Designing a nanobody against a DUF3144 domain-containing protein from Simiduia

The Simiduia target, possibly one domain of the full protein: MAQTNDDAFWQLVEQFIERANDAPESLELTEVGGALMVAASRFNAYALAASSIDKASFKDDRDGLLKDYVNQFRSLLADDLEDYANHYKTLIGNTDEAGDA

The starting nanobody (VHH): QWQLVESGGGLVQAGGSLRLSCTASGFTFTRHFYAWYRQTAGNEREWVAFILGNLFPSYAKSVKGRFTISRDNAKNTVYLQMNSLKPEDTAVYYCATRSLLPSASKEKHWGQGTPVTVSS

Backbone model:
């Protein structure tokens, strides 16, 4: 059966999320998010270095690569945060923090 | 009322070049993942390339080095520059998109397709 790289990419995204959801109970949600951030940084640095023509080109391009990576992630996260804000009830549910409690 | 409209297909001789365009309307262009697919008669659609932002283009092995995907956010347009075309590149080319938003459906949306014929 043929599986397109597009479908495999989205399945991999879901698998990363599932792994994060299965993280040890001793880690808080923000610690799990931090681990994902460190892992993404390390793997993407490797991928960008490995796809450079040579060491000199990579060294010349580092500041631009860093800027582009940060801008890409900022855009993704900013839009996701806005979506959670606009659909908070559907995505999270009501907070249990009553003001009078 | 969203639309994806492909254009730029046609007839070209082997070794030639074409640039396909996919223009999006009716939704926020920058919050979507964009890909190109192609389909020959009697076969399933074959993934060709995708792009997420400026850093992460990805290509099928059969087109890597010959095709370049890009996007112009100001024009709400995704491009596929196809160089060194071969007869086996003959297909109907489709633009596809999928929302990245947590709240949105994960369903893929397709354009109408633009036919490309590469003669030997």
């Amino acid at each position: 059966m043929a599986q397109t790289n597009d479908d495999a990419f989205w399945q991999l995204v879901e698998q990363f999320i599932e792994r994060a959801n299965d993280a040890p109970e001793s880690l808080e949600l923000t610690e799990v998010g931090g681990a994902l951030m460190v892992a993404a940084s390390r793997f993407n640095a490797y991928a960008l270095a490995a796809s450079s023509i040579d060491k000199a080109s990579f060294k010349d391009d580092r500041d631009g690569l860093l800027k582009d990576y940060v801008n890409q992630f900022r855009s993704l996260l900013a839009d996701d945060l806005e979506d959670y804000a606009n659909h908070y009830k559907t995505l999270i549910g009501n907070t249990d923090e009553a003001g009078d409690a | 009322q969203w639309q994806l409209v492909e254009s730029g297909g046609g007839l070209v001789q082997a070794g030639g070049s074409l640039r396909l365009s996919c223009t999006a309307s009716g939704f926020t262009f920058t919050r979507h993942f964009y890909a190109w697919y192609r389909q020959t008669a009697g076969n399933e659609r074959e993934w060709v390339a995708f792009i997420l932002g400026n850093l992460f283009p990805s290509y099928a092995k059969s087109v890597k080095g010959r095709f370049t995907i890009s996007r112009d956010n100001a024009k709400n347009t995704v491009y596929l520059q196809m160089n060194s075309l071969k007869p086996e590149d003959t297909a109907v080319y489709y633009c596809a998109t999928r929302s990245l938003l947590p709240s949105a459906s994960k369903e893929k949306h397709w354009g109408q397709g633009t036919p490309v014929t590469v003669s030997s």

The site is mostly helical and quite acidic. Near the target's N-terminus, it runs from Met1 and Thr4 through Asn5, Asp6, Asp7, Phe9 and Trp10 to Glu14. Further along, it takes in Asp68, Tyr69, Gln72 and Leu76, an acidic patch (Asp79, Asp80, Glu82, Asp83), and Tyr84, His87 and Leu91. Residues are numbered sequentially along each chain, not by an antibody scheme.

Every structure and binding effect described here is computed rather than measured. Each mutant is made from, and compared with, the best nanobody so far, called the parent. The starting parent has no reliably modelled position on the target.

1. A35S, in CDR1, is predicted to strengthen binding. The nanobody now takes a defined position, with Ser35 hydrogen bonding to target Asp6. Serine adds a hydroxyl with little extra bulk, which plausibly helps it locate that carboxylate. The mutant becomes the parent.

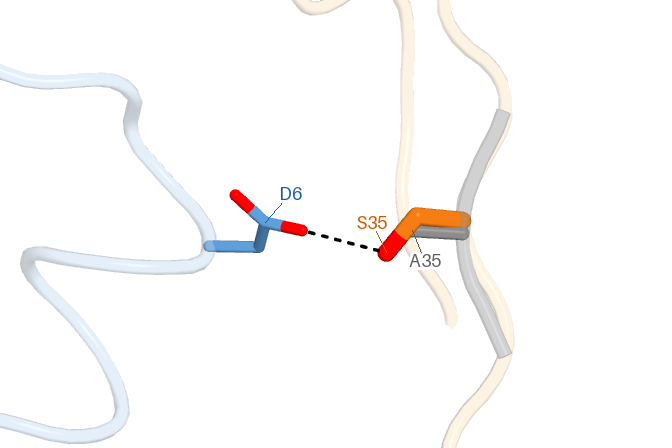
A35S beside target Asp6, with the old side chain gray, the new one orange and target residues blue. Throughout, dashed lines are the polar contacts of just the one model drawn; some don't hold up in repeat predictions, and the text doesn't count them.

2. With S103V, in CDR3, predicted binding is much weaker. Ser103 hydrogen bonds to target Asp83 through both backbone and side chain, and rests against His87 and Leu91. Valine removes the hydroxyl and adds a branch, and either could explain why no convincing complex forms. Ser103 stays.

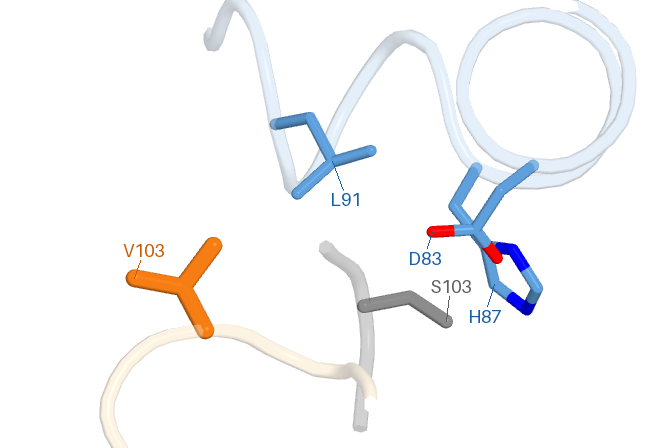
S103V overlaid on the parent's pose, with target Asp83, His87 and Leu91.

3. R31K, in CDR1, leaves predicted binding about the same. Arginine lies against target Asp79 and forms a salt bridge with it, while lysine keeps only the packing. That bridge seems to add little, and the parent is unchanged.

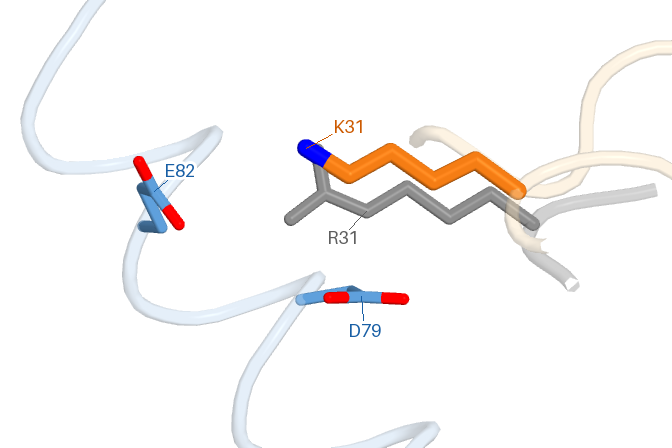
R31K near target Asp79 and Glu82.

4. R31K together with F50Y, in CDR2, is expected to enhance affinity. Lys31 still touches target Asp79, but the salt bridge moves to Glu82. Tyr50 meets target Asn5, Asp6 and Phe9, just as phenylalanine does. Since R31K alone is neutral, F50Y is the likelier contributor, perhaps because its hydroxyl suits the polar surroundings. Both changes carry forward.

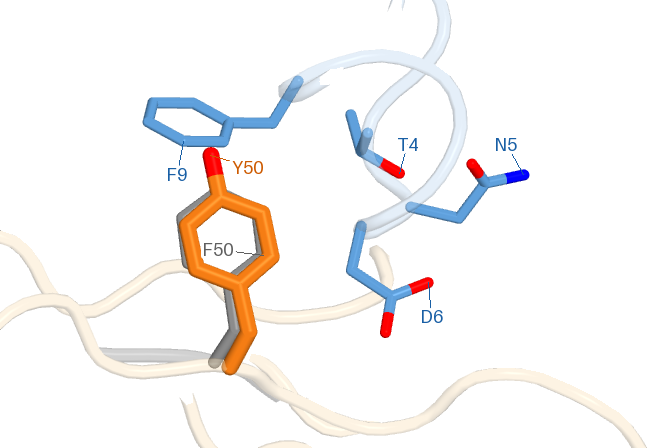
F50Y with target Thr4, Asn5, Asp6 and Phe9.

5. K106G, in CDR3, makes no real difference to predicted binding. In this parent Lys106 only grazes target Glu14, and glycine makes no lasting contact, so there is apparently little to lose. Lys106 is retained.

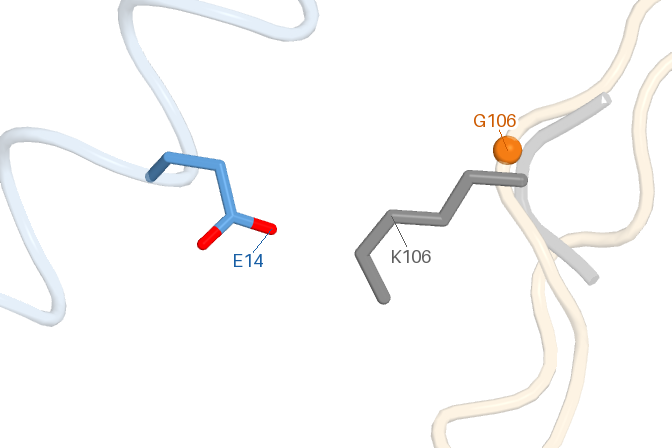
K106G near target Glu14.

6. With N54E in CDR2 and S105G in CDR3, predicted binding is stronger. Asn54 just brushes target Gln72, whereas Glu54 makes a backbone hydrogen bond to it. Position 105 has no steady contact either way. The loops may settle more favorably, but the two changes cannot be separated, and both join the parent.

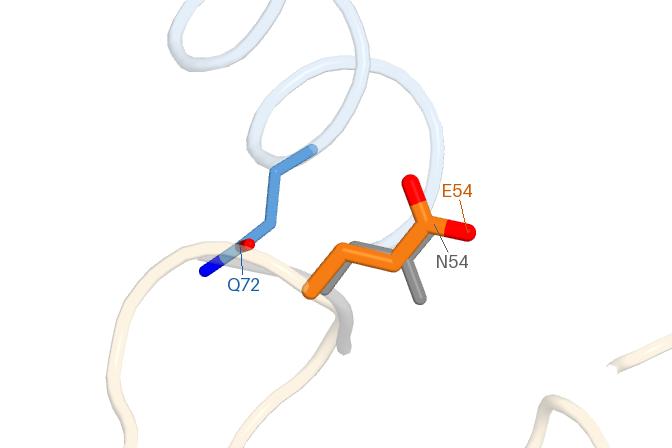
N54E beside target Gln72.

7. S103I is predicted to weaken binding greatly. Like valine, isoleucine is branched and nonpolar, so it cannot reproduce serine's side-chain hydrogen bond to target Asp83. The mutant has no dependable placement and is dropped.

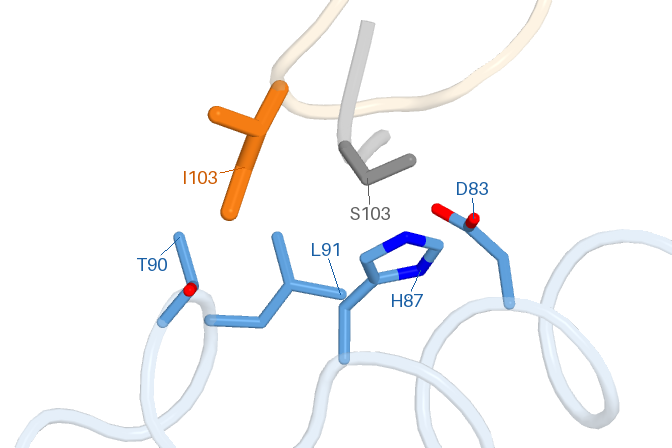
S103I overlaid on the parent's pose, with target Asp83, His87, Thr90 and Leu91.

8. S35K is expected to reduce affinity sharply. A positive charge near target Asp6 looks attractive, yet the modelled complex loses its defined arrangement. Lysine is probably too long for the space where serine makes its hydrogen bond. Ser35 stays.

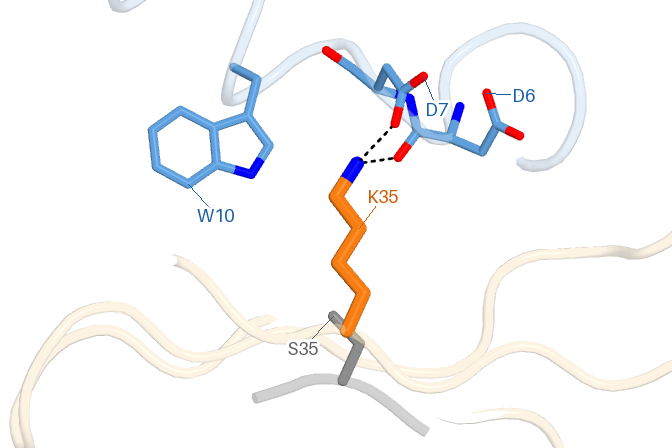
S35K with target Asp6, Asp7 and Trp10.

9. Combining K31Y with L101R, in CDR3, makes predicted binding much weaker. Arg101 keeps leucine's packing against target Asp79 and Asp83 and adds a salt bridge to Asp79, but Tyr31 loses lysine's contacts with Asp79 and Glu82. Elsewhere, nanobody His32 gains contact with target Leu76, while nanobody Tyr37 loses its hydrogen bond and packing with target Thr4. Either change could be responsible, and neither is kept.

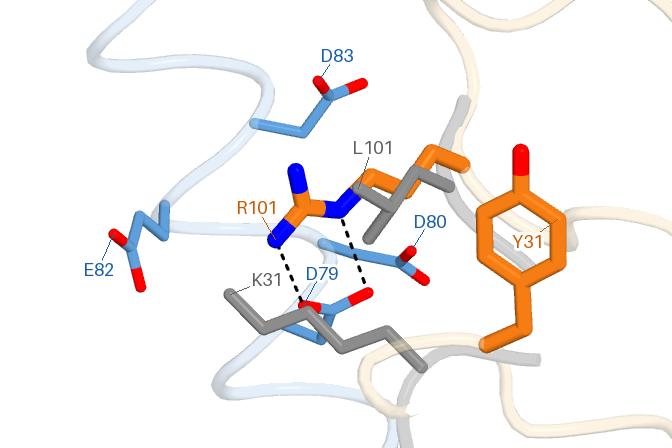
L101R and K31Y with target Asp79, Asp80, Glu82 and Asp83.

10. For K31Q, expected affinity is essentially unchanged. Glutamine still touches target Asp79, although the salt bridge to Glu82 goes, as does the backbone bond from nanobody Glu54 to target Gln72. A charge at position 31 therefore seems optional. The parent keeps lysine.

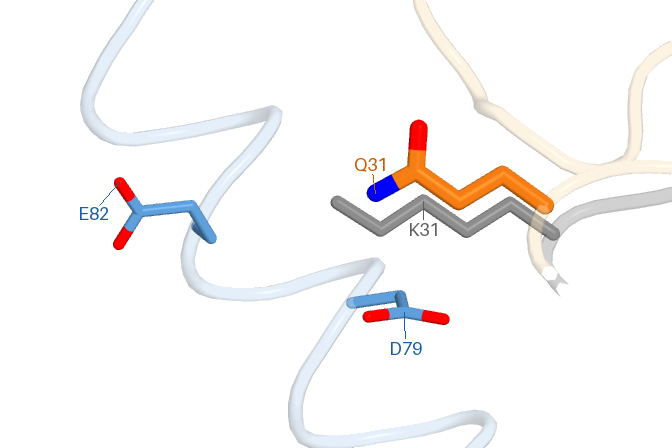
K31Q near target Asp79 and Glu82.

11. S35Y plus S103W is predicted to weaken binding severely. Large rings replace the serines that hydrogen bond to target Asp6 and Asp83, and no reliable complex results. Crowding is a reasonable guess, though each change's share is unknown. Both are discarded.

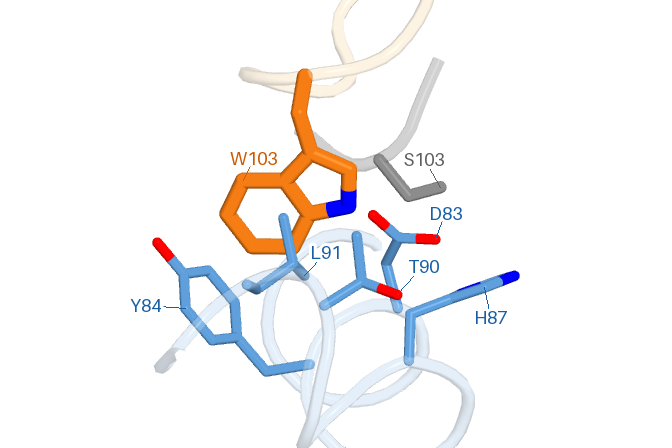
S103W overlaid on the parent's pose, with target Asp83, Tyr84, His87, Thr90 and Leu91.

12. P102R, in CDR3, leaves predicted binding level with the parent's. Proline sits against target Asp80, Asp83, Tyr84 and Leu91. Arginine keeps the last two contacts, makes a backbone hydrogen bond to Asp83, and reaches the target's C-terminus, touching Ala101 and bonding to the backbone of Asp100. Gains and losses appear to cancel, and Pro102 stays.

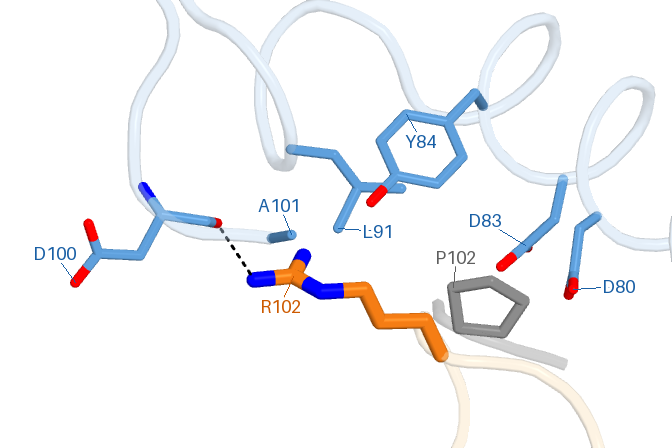
P102R with target Asp80, Asp83, Tyr84, Leu91, Asp100 and Ala101.

13. The reversion Y50F is expected to reduce affinity. Phenylalanine still meets target Asn5, Asp6 and Phe9, and even adds Thr4, so the contacts do not explain the loss. This single change does isolate the hydroxyl, supporting a role for F50Y in mutant 4. Tyr50 remains.

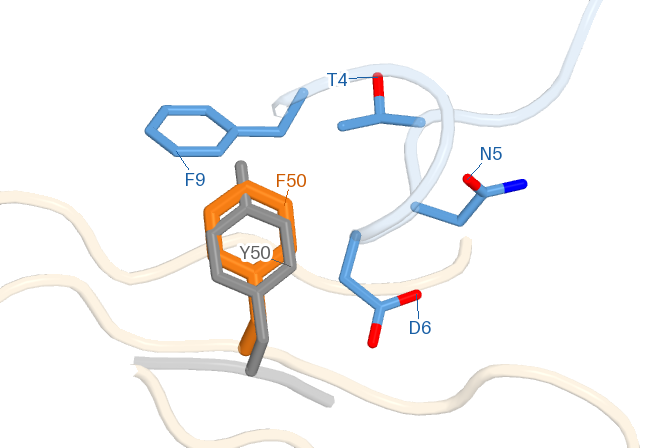
Y50F with target Thr4, Asn5, Asp6 and Phe9.

14. With K108Y, in CDR3, predicted binding is weaker. Lysine forms salt bridges with target Asp6 and Asp7. Tyrosine hydrogen bonds to both and lies against Asp6, but neutral contacts seem a poor substitute for the charge. Packing is also lost between nanobody Trp47 and target Thr4, and between nanobody Tyr50 and target Asn5. Lys108 stays.

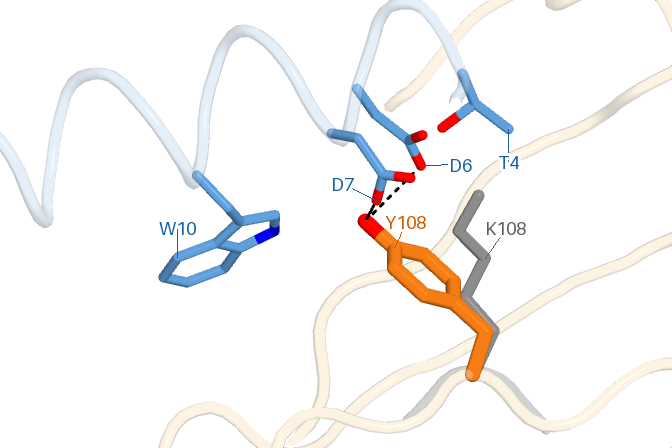
K108Y with target Thr4, Asp6, Asp7 and Trp10.

15. F33V, in CDR1, paired with S103N is expected to reduce affinity greatly. The mutant cannot be placed with confidence. Valine lacks the ring that Phe33 sets against target Asp6, Phe9 and Trp10, and asparagine, though polar, may not match serine's geometry at target Asp83. The pair cannot show which matters more, and the parent stands.

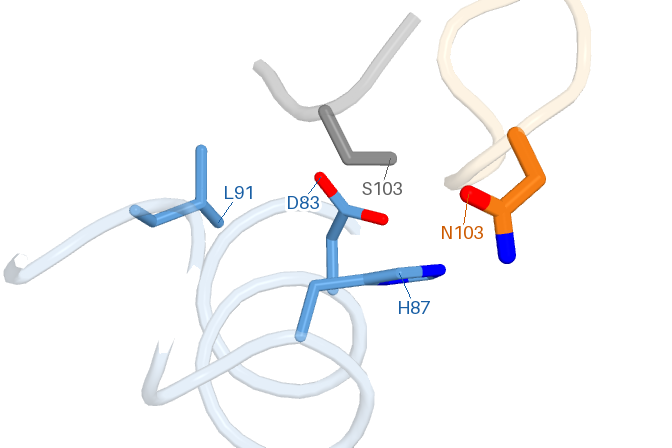
S103N overlaid on the parent's pose, with target Asp83, His87 and Leu91.

16. K108L is predicted to weaken binding. Leucine gives up the salt bridges to target Asp6 and Asp7 without any steady contact in return, and nanobody Tyr50 again loses target Asn5. Both uncharged replacements thus suggest that the positive charge matters, and lysine is kept.

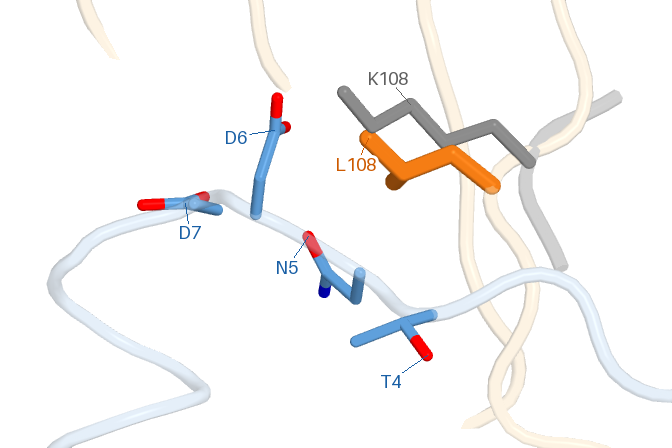
K108L with target Thr4, Asn5, Asp6 and Asp7.

17. For F56T, in CDR2, with S103I, predicted binding is far weaker. No trustworthy complex emerges. Threonine removes the ring that lies against target Tyr69 and Gln72, but S103I causes a large loss alone, so this says little about position 56. Neither change carries forward.

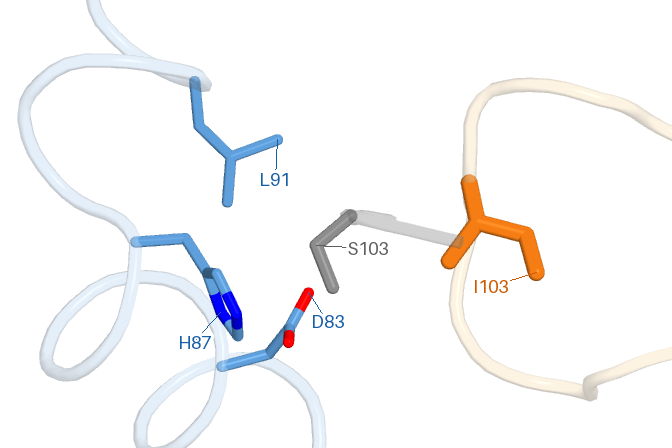
S103I overlaid on the parent's pose, with target Asp83, His87 and Leu91.

18. L52F and F56Y, both in CDR2, are together expected to reduce affinity. Phe52 keeps leucine's contact with target Phe9 and adds Leu76. Tyr56 stays against target Gln72 and gains a hydrogen bond to Asn44, but loses Tyr69. The lost aromatic packing or the added bulk may outweigh the new contacts. The parent is retained.

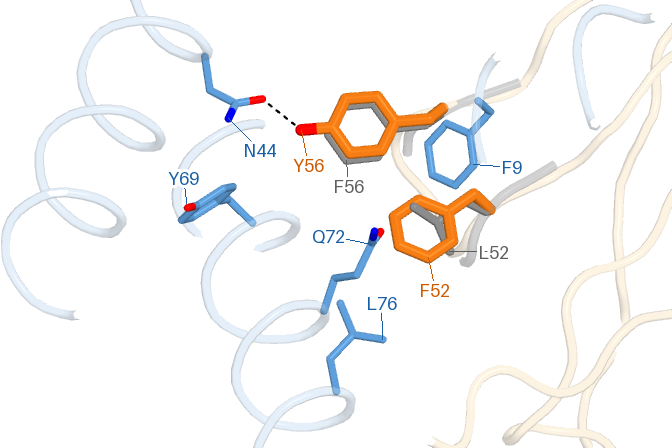
F56Y and L52F with target Phe9, Asn44, Tyr69, Gln72 and Leu76.

19. P57M, in CDR2, is predicted to strengthen binding. Neither residue makes steady contact with the target, but nearby nanobody Leu55 gains packing against target Gln72. Removing proline's backbone constraint may let the loop fit more closely. The change is kept.

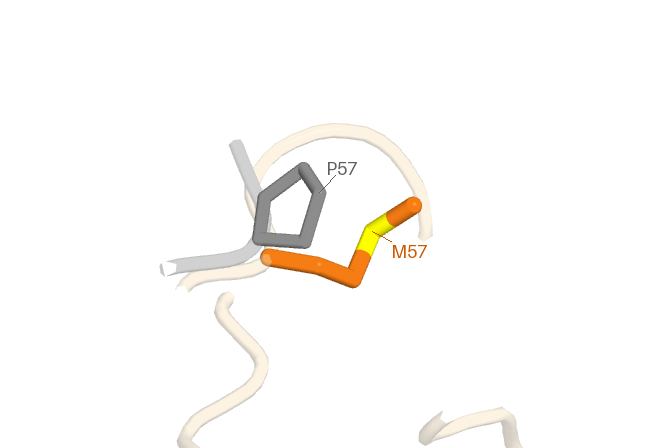
P57M, with no target residue close enough to be drawn.

The best design is mutant 19, which carries R31K, A35S, F50Y, N54E, P57M and S105G. Its predicted binding is much stronger than the starting nanobody's, and its interface is modelled with confidence.

Its sequence is: QWQLVESGGGLVQAGGSLRLSCTASGFTFTKHFYSWYRQTAGNEREWVAYILGELFMSYAKSVKGRFTISRDNAKNTVYLQMNSLKPEDTAVYYCATRSLLPSAGKEKHWGQGTPVTVSS

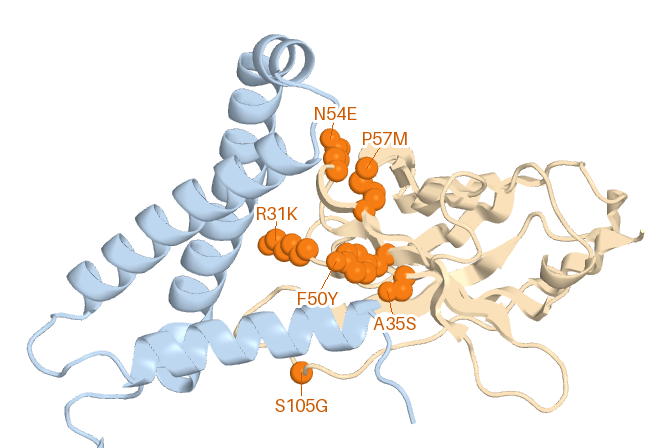
The final complex, with the target pale blue, the nanobody pale orange and side chains that differ from the start as orange spheres.

The predictions favor small hydrogen-bonding side chains facing two target aspartates: Ser35 at Asp6 and Ser103 at Asp83. They also favor a positive charge at nanobody position 108, facing target Asp6 and Asp7, and tyrosine over phenylalanine at position 50.

Aromatic and aliphatic side chains supply much of the remaining interface, though most are not tested singly. Nanobody Phe33, Tyr37, Trp47, Leu52 and Leu100 cover the target's N-terminal stretch, Leu55 and Phe56 meet target Tyr69 and Gln72, and nanobody Leu101 and Pro102 lie across the acidic patch. There is some freedom at nanobody positions 31 (arginine, lysine or glutamine), 102 (proline or arginine) and 106 (lysine or glycine), and methionine is preferred to proline at 57 without any direct contact.

The predictions argue against larger side chains at 35 or 103 and against neutralizing 108. Nor do they reward positive charge everywhere on this acidic surface, since a mutant can gain a salt bridge and still have much weaker predicted binding.